The target is a DUF3828 domain-containing protein, and the binder is a helical minibinder of 91 residues. The site combines a helix near the target's C-terminus with neighboring loops rich in acidic, aromatic and proline residues. All structures and binding effects are computed predictions, not experimental measurements.

Target sequence: MRLNAIFLAMCFTVGGLSNALAAQTATELAKAFCQTRVEDNAAGTRNLLTPSLRDAVAEAENRNDAIAKANPDDKPPFGDGIPYQTYPDLAPVCEPGTVTDTDGRTLVEVSYKFPQTPEAGWTDRIAVLSTPEGWLIDDVLYEAPADQTEALTLRMVLESAFDD

Starting binder: GDDEGDEGETPRERRRRLRRAFLKQRFEYFVAGLMPSDFDPEALRAALAELRDQFSTKDAEMLREILREDPAFAGRFAEAFAPFLEAILAE

A model of the two together, with the target as the first chain:
Amino acid sequence: MRLNAIFLAMCFTVGGLSNALAAQTATELAKAFCQTRVEDNAAGTRNLLTPSLRDAVAEAENRNDAIAKANPDDKPPFGDGIPYQTYPDLAPVCEPGTVTDTDGRTLVEVSYKFPQTPEAGWTDRIAVLSTPEGWLIDDVLYEAPADQTEALTLRMVLESAFDD
Amino acid sequence: GDDEGDEGETPRERRRRLRRAFLKQRFEYFVAGLMPSDFDPEALRAALAELRDQFSTKDAEMLREILREDPAFAGRFAEAFAPFLEAILAE
């Protein structure tokens, strides 16, 4: 009768899925990151991180869980999850922007947008590294006013959330 | 080991400074959506209770200190909010 399904089934069985997930450019990585953000997919975001940043996140999650267990009536430092973005709102749109190479560091803008309220959006930057397995995220640089001497980053927030 | 002289900030002081900066950014964001011109008094109390629930007790205490120590930061909010914000963060 009709048989377009045979061709699709072959595509699903090839191991190319793992290769298709590896970001080949900084912009492809930022697109993948944006997709995890609009989906509120923290596990997906974690999979896009360098091993170093992923370990920092895992450490913070473990310490946050320990505090939550010890203090069940209080919000732990990351009660809303790891803050991969400046503001916690779930933006319906996230788009890659300008790629900048400065001092051996590649930054990609990621802009969060609310079509119903265009003034409400913000722009973060992700610091990204090229590795043999593809591009990975090594930090998130939060939006900061131009008059700030230092923009906060995800690594700084993870570093500062817990007492010794 | 290398003992470097203190240039003004220990690791603990650094963590405190960074945590305070993060909390100020988040607090300013949450309060910006609550300006009094948009609320009747009972809705405002409920919204401030929800704002309080965004922070741990420890972080709320740090924000209370920030509001007391930094008049420029505190002054960014309507004067009518400051007493309610302090009371809510103390819960």

Initially, binder helix 1 supplies most contacts, reaching from target E159 and S160 to the Y87–D89 loop. Binder D53 and T57 hold target K75 and D74, respectively.

## Trial 1: Y29F and S56E

Binder Y29 lies against target Y87 and P88 and hydrogen-bonds to D89, while loop residue S56 grazes target D74 and K75. Predicted affinity for Y29F with S56E is compromised. In a shifted pose, F29 reaches target A120 and W122 but lacks the hydroxyl that bonded D89, and E56 approaches the target's acidic D80. The lost bond or the charge repulsion could be responsible.

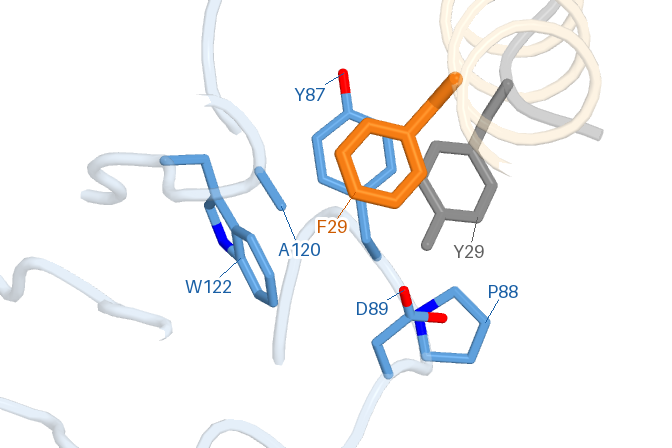
Y29F near target Y87, D89 and W122, with the old side chain gray, the new one orange and target residues blue. Only one of the repeated predictions is pictured each time, with dashes for its possible hydrogen bonds; only those that persist from model to model count as bonds in the text.

## Trial 2: Y29R and S56E

S56E recurs, now with arginine replacing Y29 opposite target D89. The predicted effect on binding is detrimental. R29 forms a salt bridge with D89 and hydrogen-bonds to the target's A120 backbone, E56 touches target P77, and the pose again shifts. A bond to D89 thus appears insufficient, although the shared S56E could explain both losses.

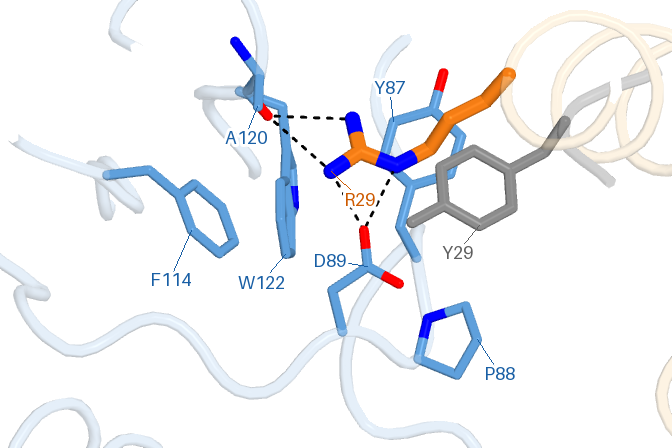
Y29R beside target Y87, D89, A120 and W122.

## Trial 3: L18V and R19W

In helix 1, L18 touches target M156 and S160, while R19 meets target S160 and A161 and bonds to the P77 backbone. Carrying L18V and R19W, the binder is predicted to bind much like the starting design, which is retained. V18 keeps the same partners. W19 loses the hydrogen bond but adds target F78 and V157, so nonpolar contact may compensate.

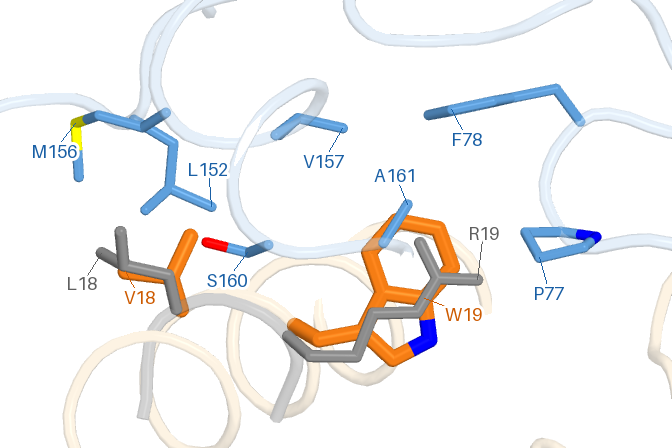
R19W and L18V with target P77, F78, M156 and V157.

## Trial 4: R19Y and A21P

Tyrosine replaces R19, the partner of target P77, and proline replaces A21, which touches target L152. The computed verdict is stabilizing for binding, and both changes are carried forward. Y19 rests against target L152 and V157, while P21 only brushes P145 and Q148. The pose shifts: binder R14 switches its salt bridge from target E159 to E150, and binder R15 gains one with D163. The ring may suit this hydrophobic patch, and proline may reshape helix 1, but neither contribution is isolated.

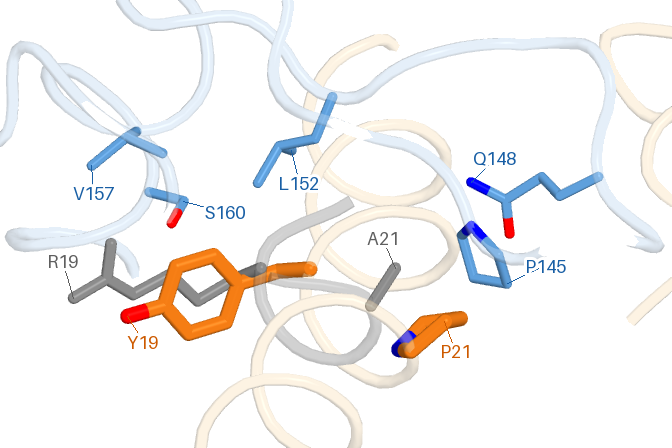
R19Y and A21P near target P145, L152 and V157, with the old binder laid onto the new pose.

## Trial 5: R12Y and R26Q

In helix 1, R12 touches target D163, while R26 contacts target Y87 and bonds to the T86 backbone. Predicted affinity for R12Y with R26Q falls far below that of the best design so far. The binder cannot be placed reliably, so its new contacts are unknown. Removing two positive charges may weaken attraction to this acidic site.

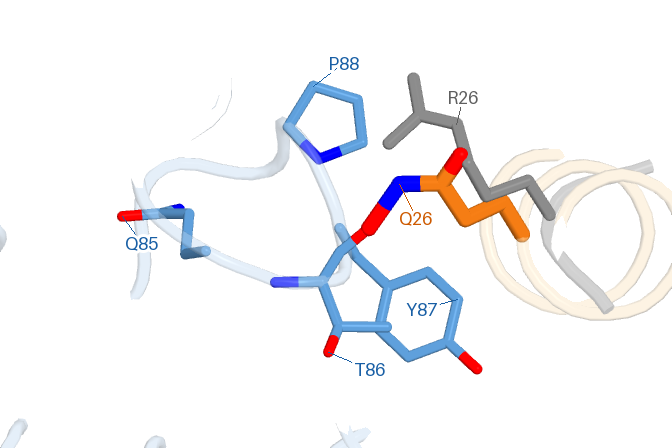
R26Q with target T86, Y87 and P88.

## Trial 6: L18K and P21I

Binder L18 sits among target E150, L152 and M156, and binder P21 skims P145 and Q148. The modelled effect of L18K with P21I is strongly detrimental. K18 keeps those neighbors and bonds to the target's A151 backbone, while I21 makes fuller contact and reaches L152, which binder Y19 loses. Placing a charge against nonpolar residues, or removing the proline, may outweigh the added contacts.

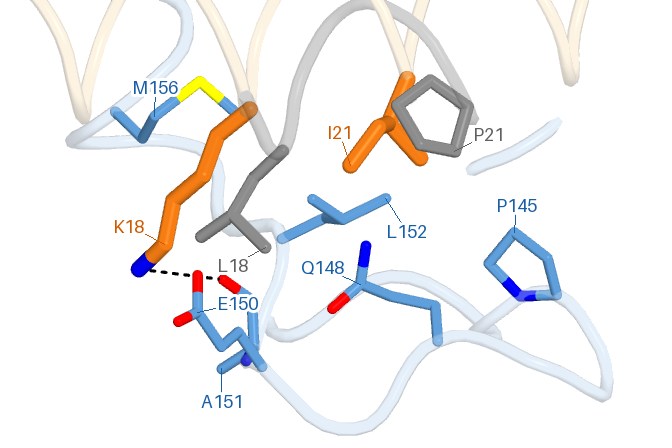
L18K and P21I among target P145, A151, L152 and M156.

## Trial 7: R12F and D53H

Binder R12 touches target D163, and D53 in helix 2 bonds through its backbone to target K75. With R12F and D53H, the binder is expected to bind worse than the best design so far. Both contacts persist, and H53 adds a hydrogen bond to target D80. However, binder Y29 loses its bond to D89 and binder F30 leaves P88, which may account for the decline.

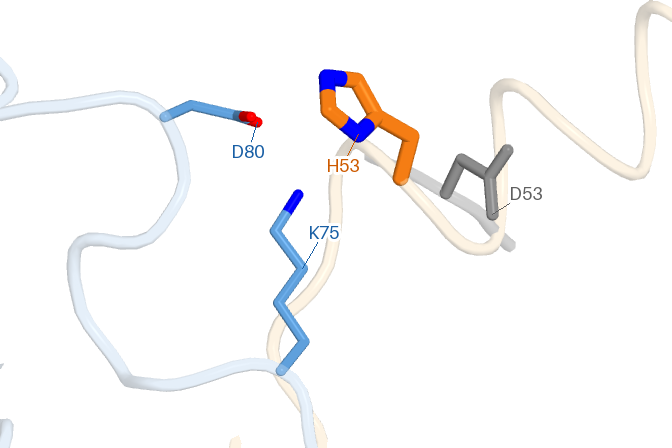
D53H beside target K75 and D80.

## Trial 8: R16K and F55V

R16 in helix 1 has no consistent target partner, and binder loop residue F55 only grazes target K75. The computed verdict on R16K with F55V is destabilizing for binding. Neither replacement gains a partner, so local contacts offer no explanation. The effect may be indirect, since binder Y29 again loses its D89 bond and binder T57 loses packing against D74.

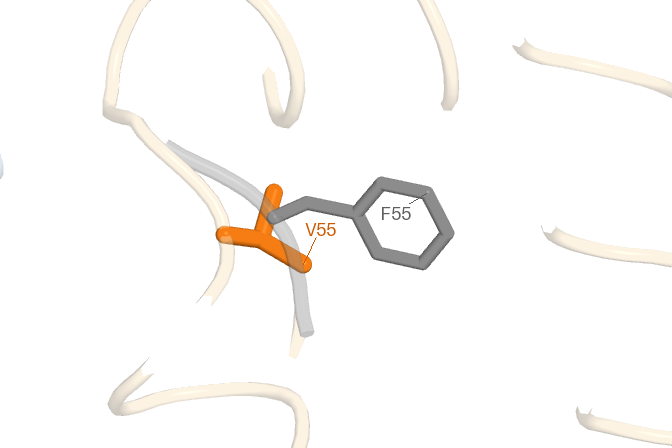
F55V, with no target residue close enough to be drawn.

## Trial 9: L18I and Y29R

Binder L18 contacts target E150, L152 and M156, while Y29 engages target Y87 and D89. Predicted affinity for L18I with Y29R is reduced. I18 keeps its neighbors and adds a backbone bond to target Q148, and R29 again bonds to D89 and A120. Arginine may fit less well than the tyrosine ring, consistent with trial 2, or β-branched isoleucine may suit the helix poorly.

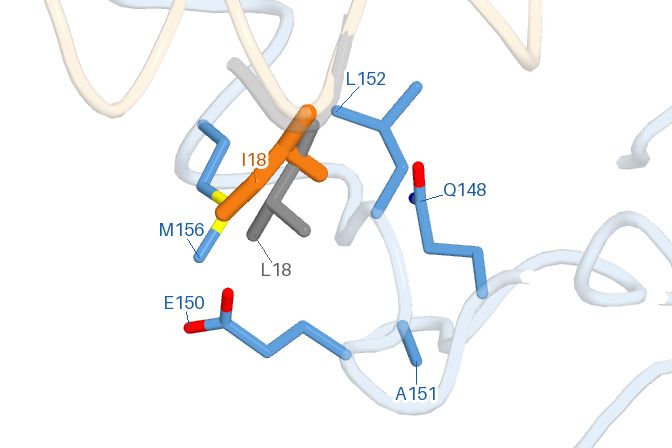
L18I with target Q148, E150, L152 and M156.

## Trial 10: F22H and Q25M

In helix 1, F22 lies against target T86, Y142 and L152, and Q25 touches target P145. The predicted effect of F22H with Q25M is favorable, and both changes enter the best design so far. H22 retains the same partners, M25 extends along target E143, A144 and P145, and binder Y29 gains target W122. Methionine's flexible, nonpolar chain plausibly covers this loop better, although histidine may also contribute.

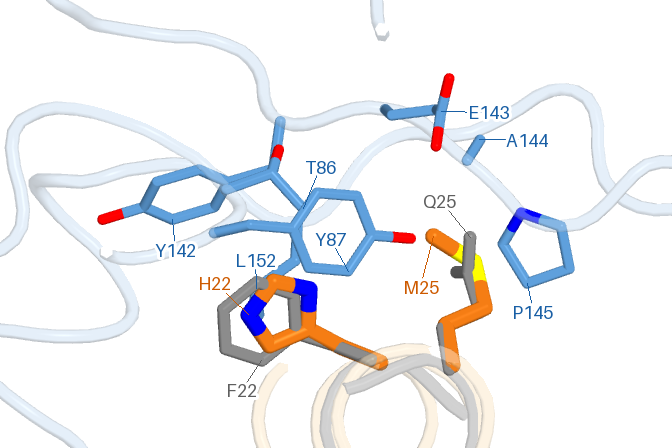
F22H and Q25M against target T86, Y142–P145 and L152.

## Trial 11: Y29W and D53E

Binder Y29 now contacts target Y87 and W122 and bonds to both D89 and the A120 backbone, while D53 still holds target K75. Carrying Y29W and D53E, the binder is predicted to bind far worse. W29 keeps the D89 bond but not the A120 bond. E53 loses the K75 bond and lies near target D80, where repulsion probably adds to the cost.

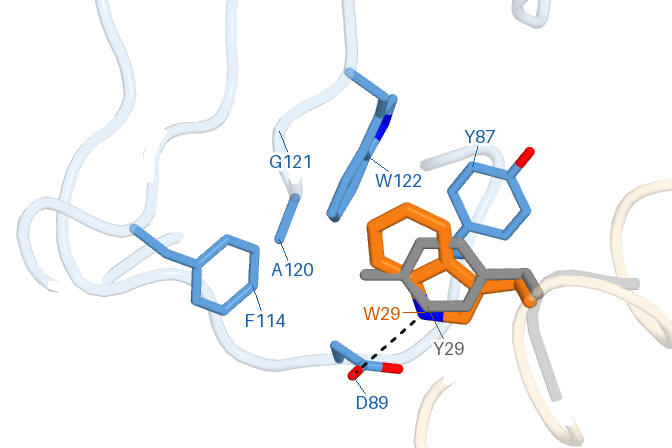
Y29W among target Y87, D89, A120 and W122.

## Trial 12: L18F and D53K

Phenylalanine replaces L18 against target E150, L152 and M156, and lysine replaces D53 beside target K75. The computed verdict is strongly destabilizing for binding. No dependable arrangement of the complex emerges, so contacts cannot explain the result. Crowding by the larger ring and repulsion between the lysines are both possible.

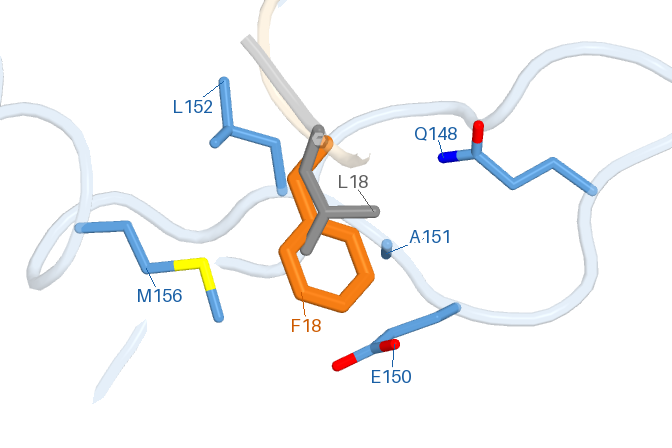
L18F near target E150, L152 and M156, with the variant laid onto the earlier design's pose.

## Trial 13: M25L and Y29W

Binder M25 runs along target E143–P145, and Y29 bridges target D89 and A120. Predicted affinity for M25L with Y29W is compromised. L25 touches target Y87 and P145 but gives up E143 and A144, and W29 again lacks the A120 bond. Either loss may matter, and the smaller decline than in trial 11 suggests that D53E did harm there.

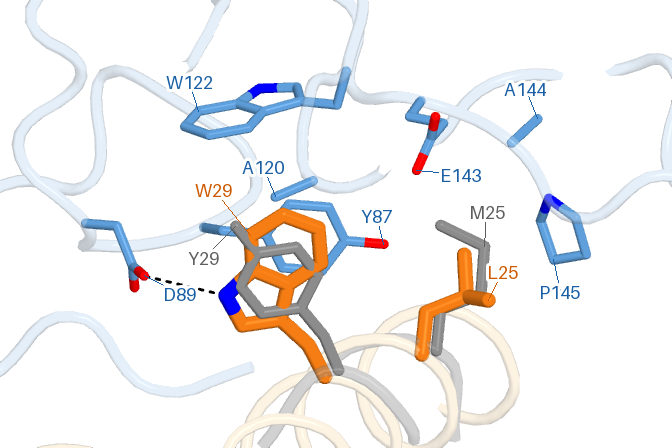
Y29W and M25L with target Y87, D89, A120 and E143–P145.

## Trial 14: R26Y and F55H

Binder R26 rests on target Y87, while F55 has only marginal contact with target K75. The modelled effect of R26Y with F55H is strongly detrimental. Y26 adds target P88 and H55 remains peripheral, but binder M25 loses A144, Y29 loses W122, and K58 loses its bond to the A161 backbone. These scattered losses, or the missing positive charge, may underlie the drop.

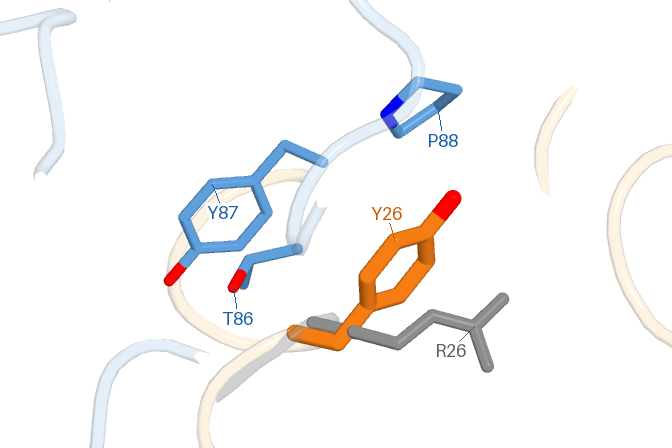
R26Y beside target T86, Y87 and P88.

## Trial 15: R26E and Y29H

Binder R26 and Y29 both touch target Y87, with Y29 also bonding to D89 and A120. Carrying R26E and Y29H, the binder is expected to bind worse than the best design so far. Both keep Y87 and H29 still bonds to D89, but it loses target A120 and W122. Histidine may be too short to span this surface, and glutamate adds negative charge to an acidic neighborhood.

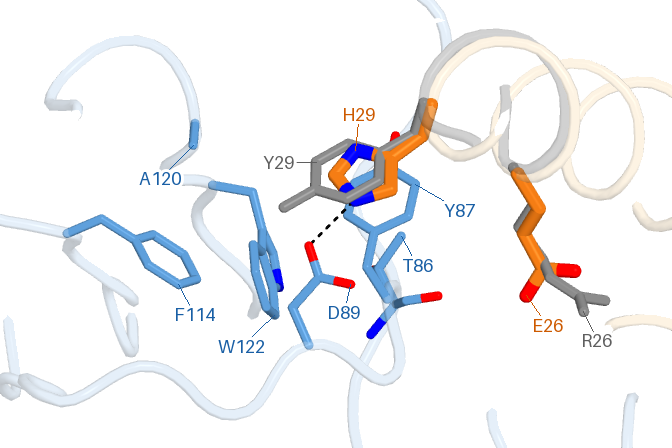
Y29H and R26E with target Y87, D89, A120 and W122.

## Trial 16: R15Q and Y19F

Binder R15 lies along target M156 and E159 and pairs with D163, while Y19 contacts target L152, V157 and S160. The computed verdict on R15Q with Y19F is strongly destabilizing for binding. The binder's position becomes too uncertain to assign contacts. Losing the salt bridge is a plausible cause, but the tyrosine hydroxyl may also matter.

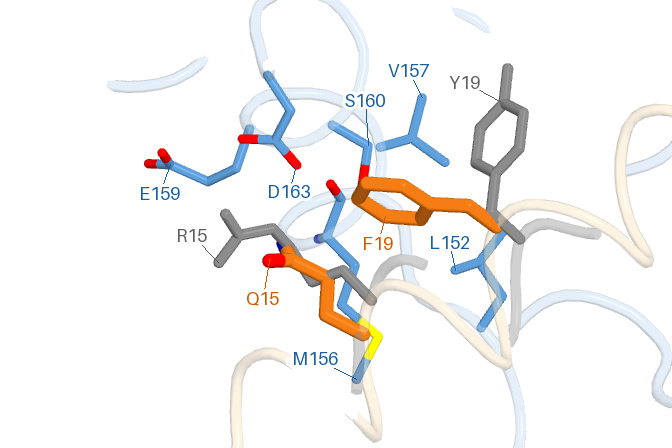
R15Q and Y19F near target M156, V157, S160 and D163, with the variant laid onto the earlier design's pose.

## Final design and preferences of the site

The best design overall comes from trial 10 and carries R19Y, A21P, F22H and Q25M. It is predicted to bind far better than the starting design, with a confidently modelled interface.

Final binder: GDDEGDEGETPRERRRRLYRPHLKMRFEYFVAGLMPSDFDPEALRAALAELRDQFSTKDAEMLREILREDPAFAGRFAEAFAPFLEAILAE

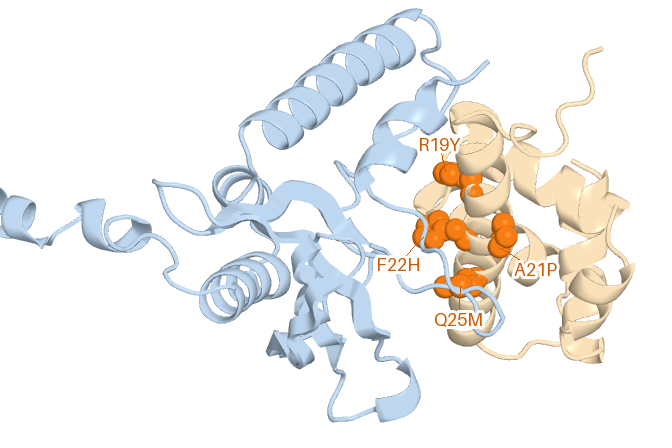
The final complex, with the target pale blue, the binder pale orange and side chains that differ from the start as orange spheres.

Because changes always came in pairs, preferences at single positions are inferences. The predictions favor a helix 1 with a compact aliphatic residue at 18 against target L152 and M156, tyrosine at 19 beside V157, and proline at 21. Further along, they favor histidine at 22 against target Y142, methionine at 25 along E143–P145, and tyrosine at 29, whose ring and hydroxyl combine packing with bonds to D89 and A120.

Around this core, they favor positive charge: binder R14 and R17 pair with target E150, R15 with D163, and R12 with D164, while R26 rests on Y87. Binder D53 and T57 secure target K75, and binder K58 bonds to the target's C-terminal backbone. The predictions argue against removing the arginines at 12, 15 or 26, placing charge or bulk at 18, replacing Y29, or introducing glutamate at 53 or 56 near target D80.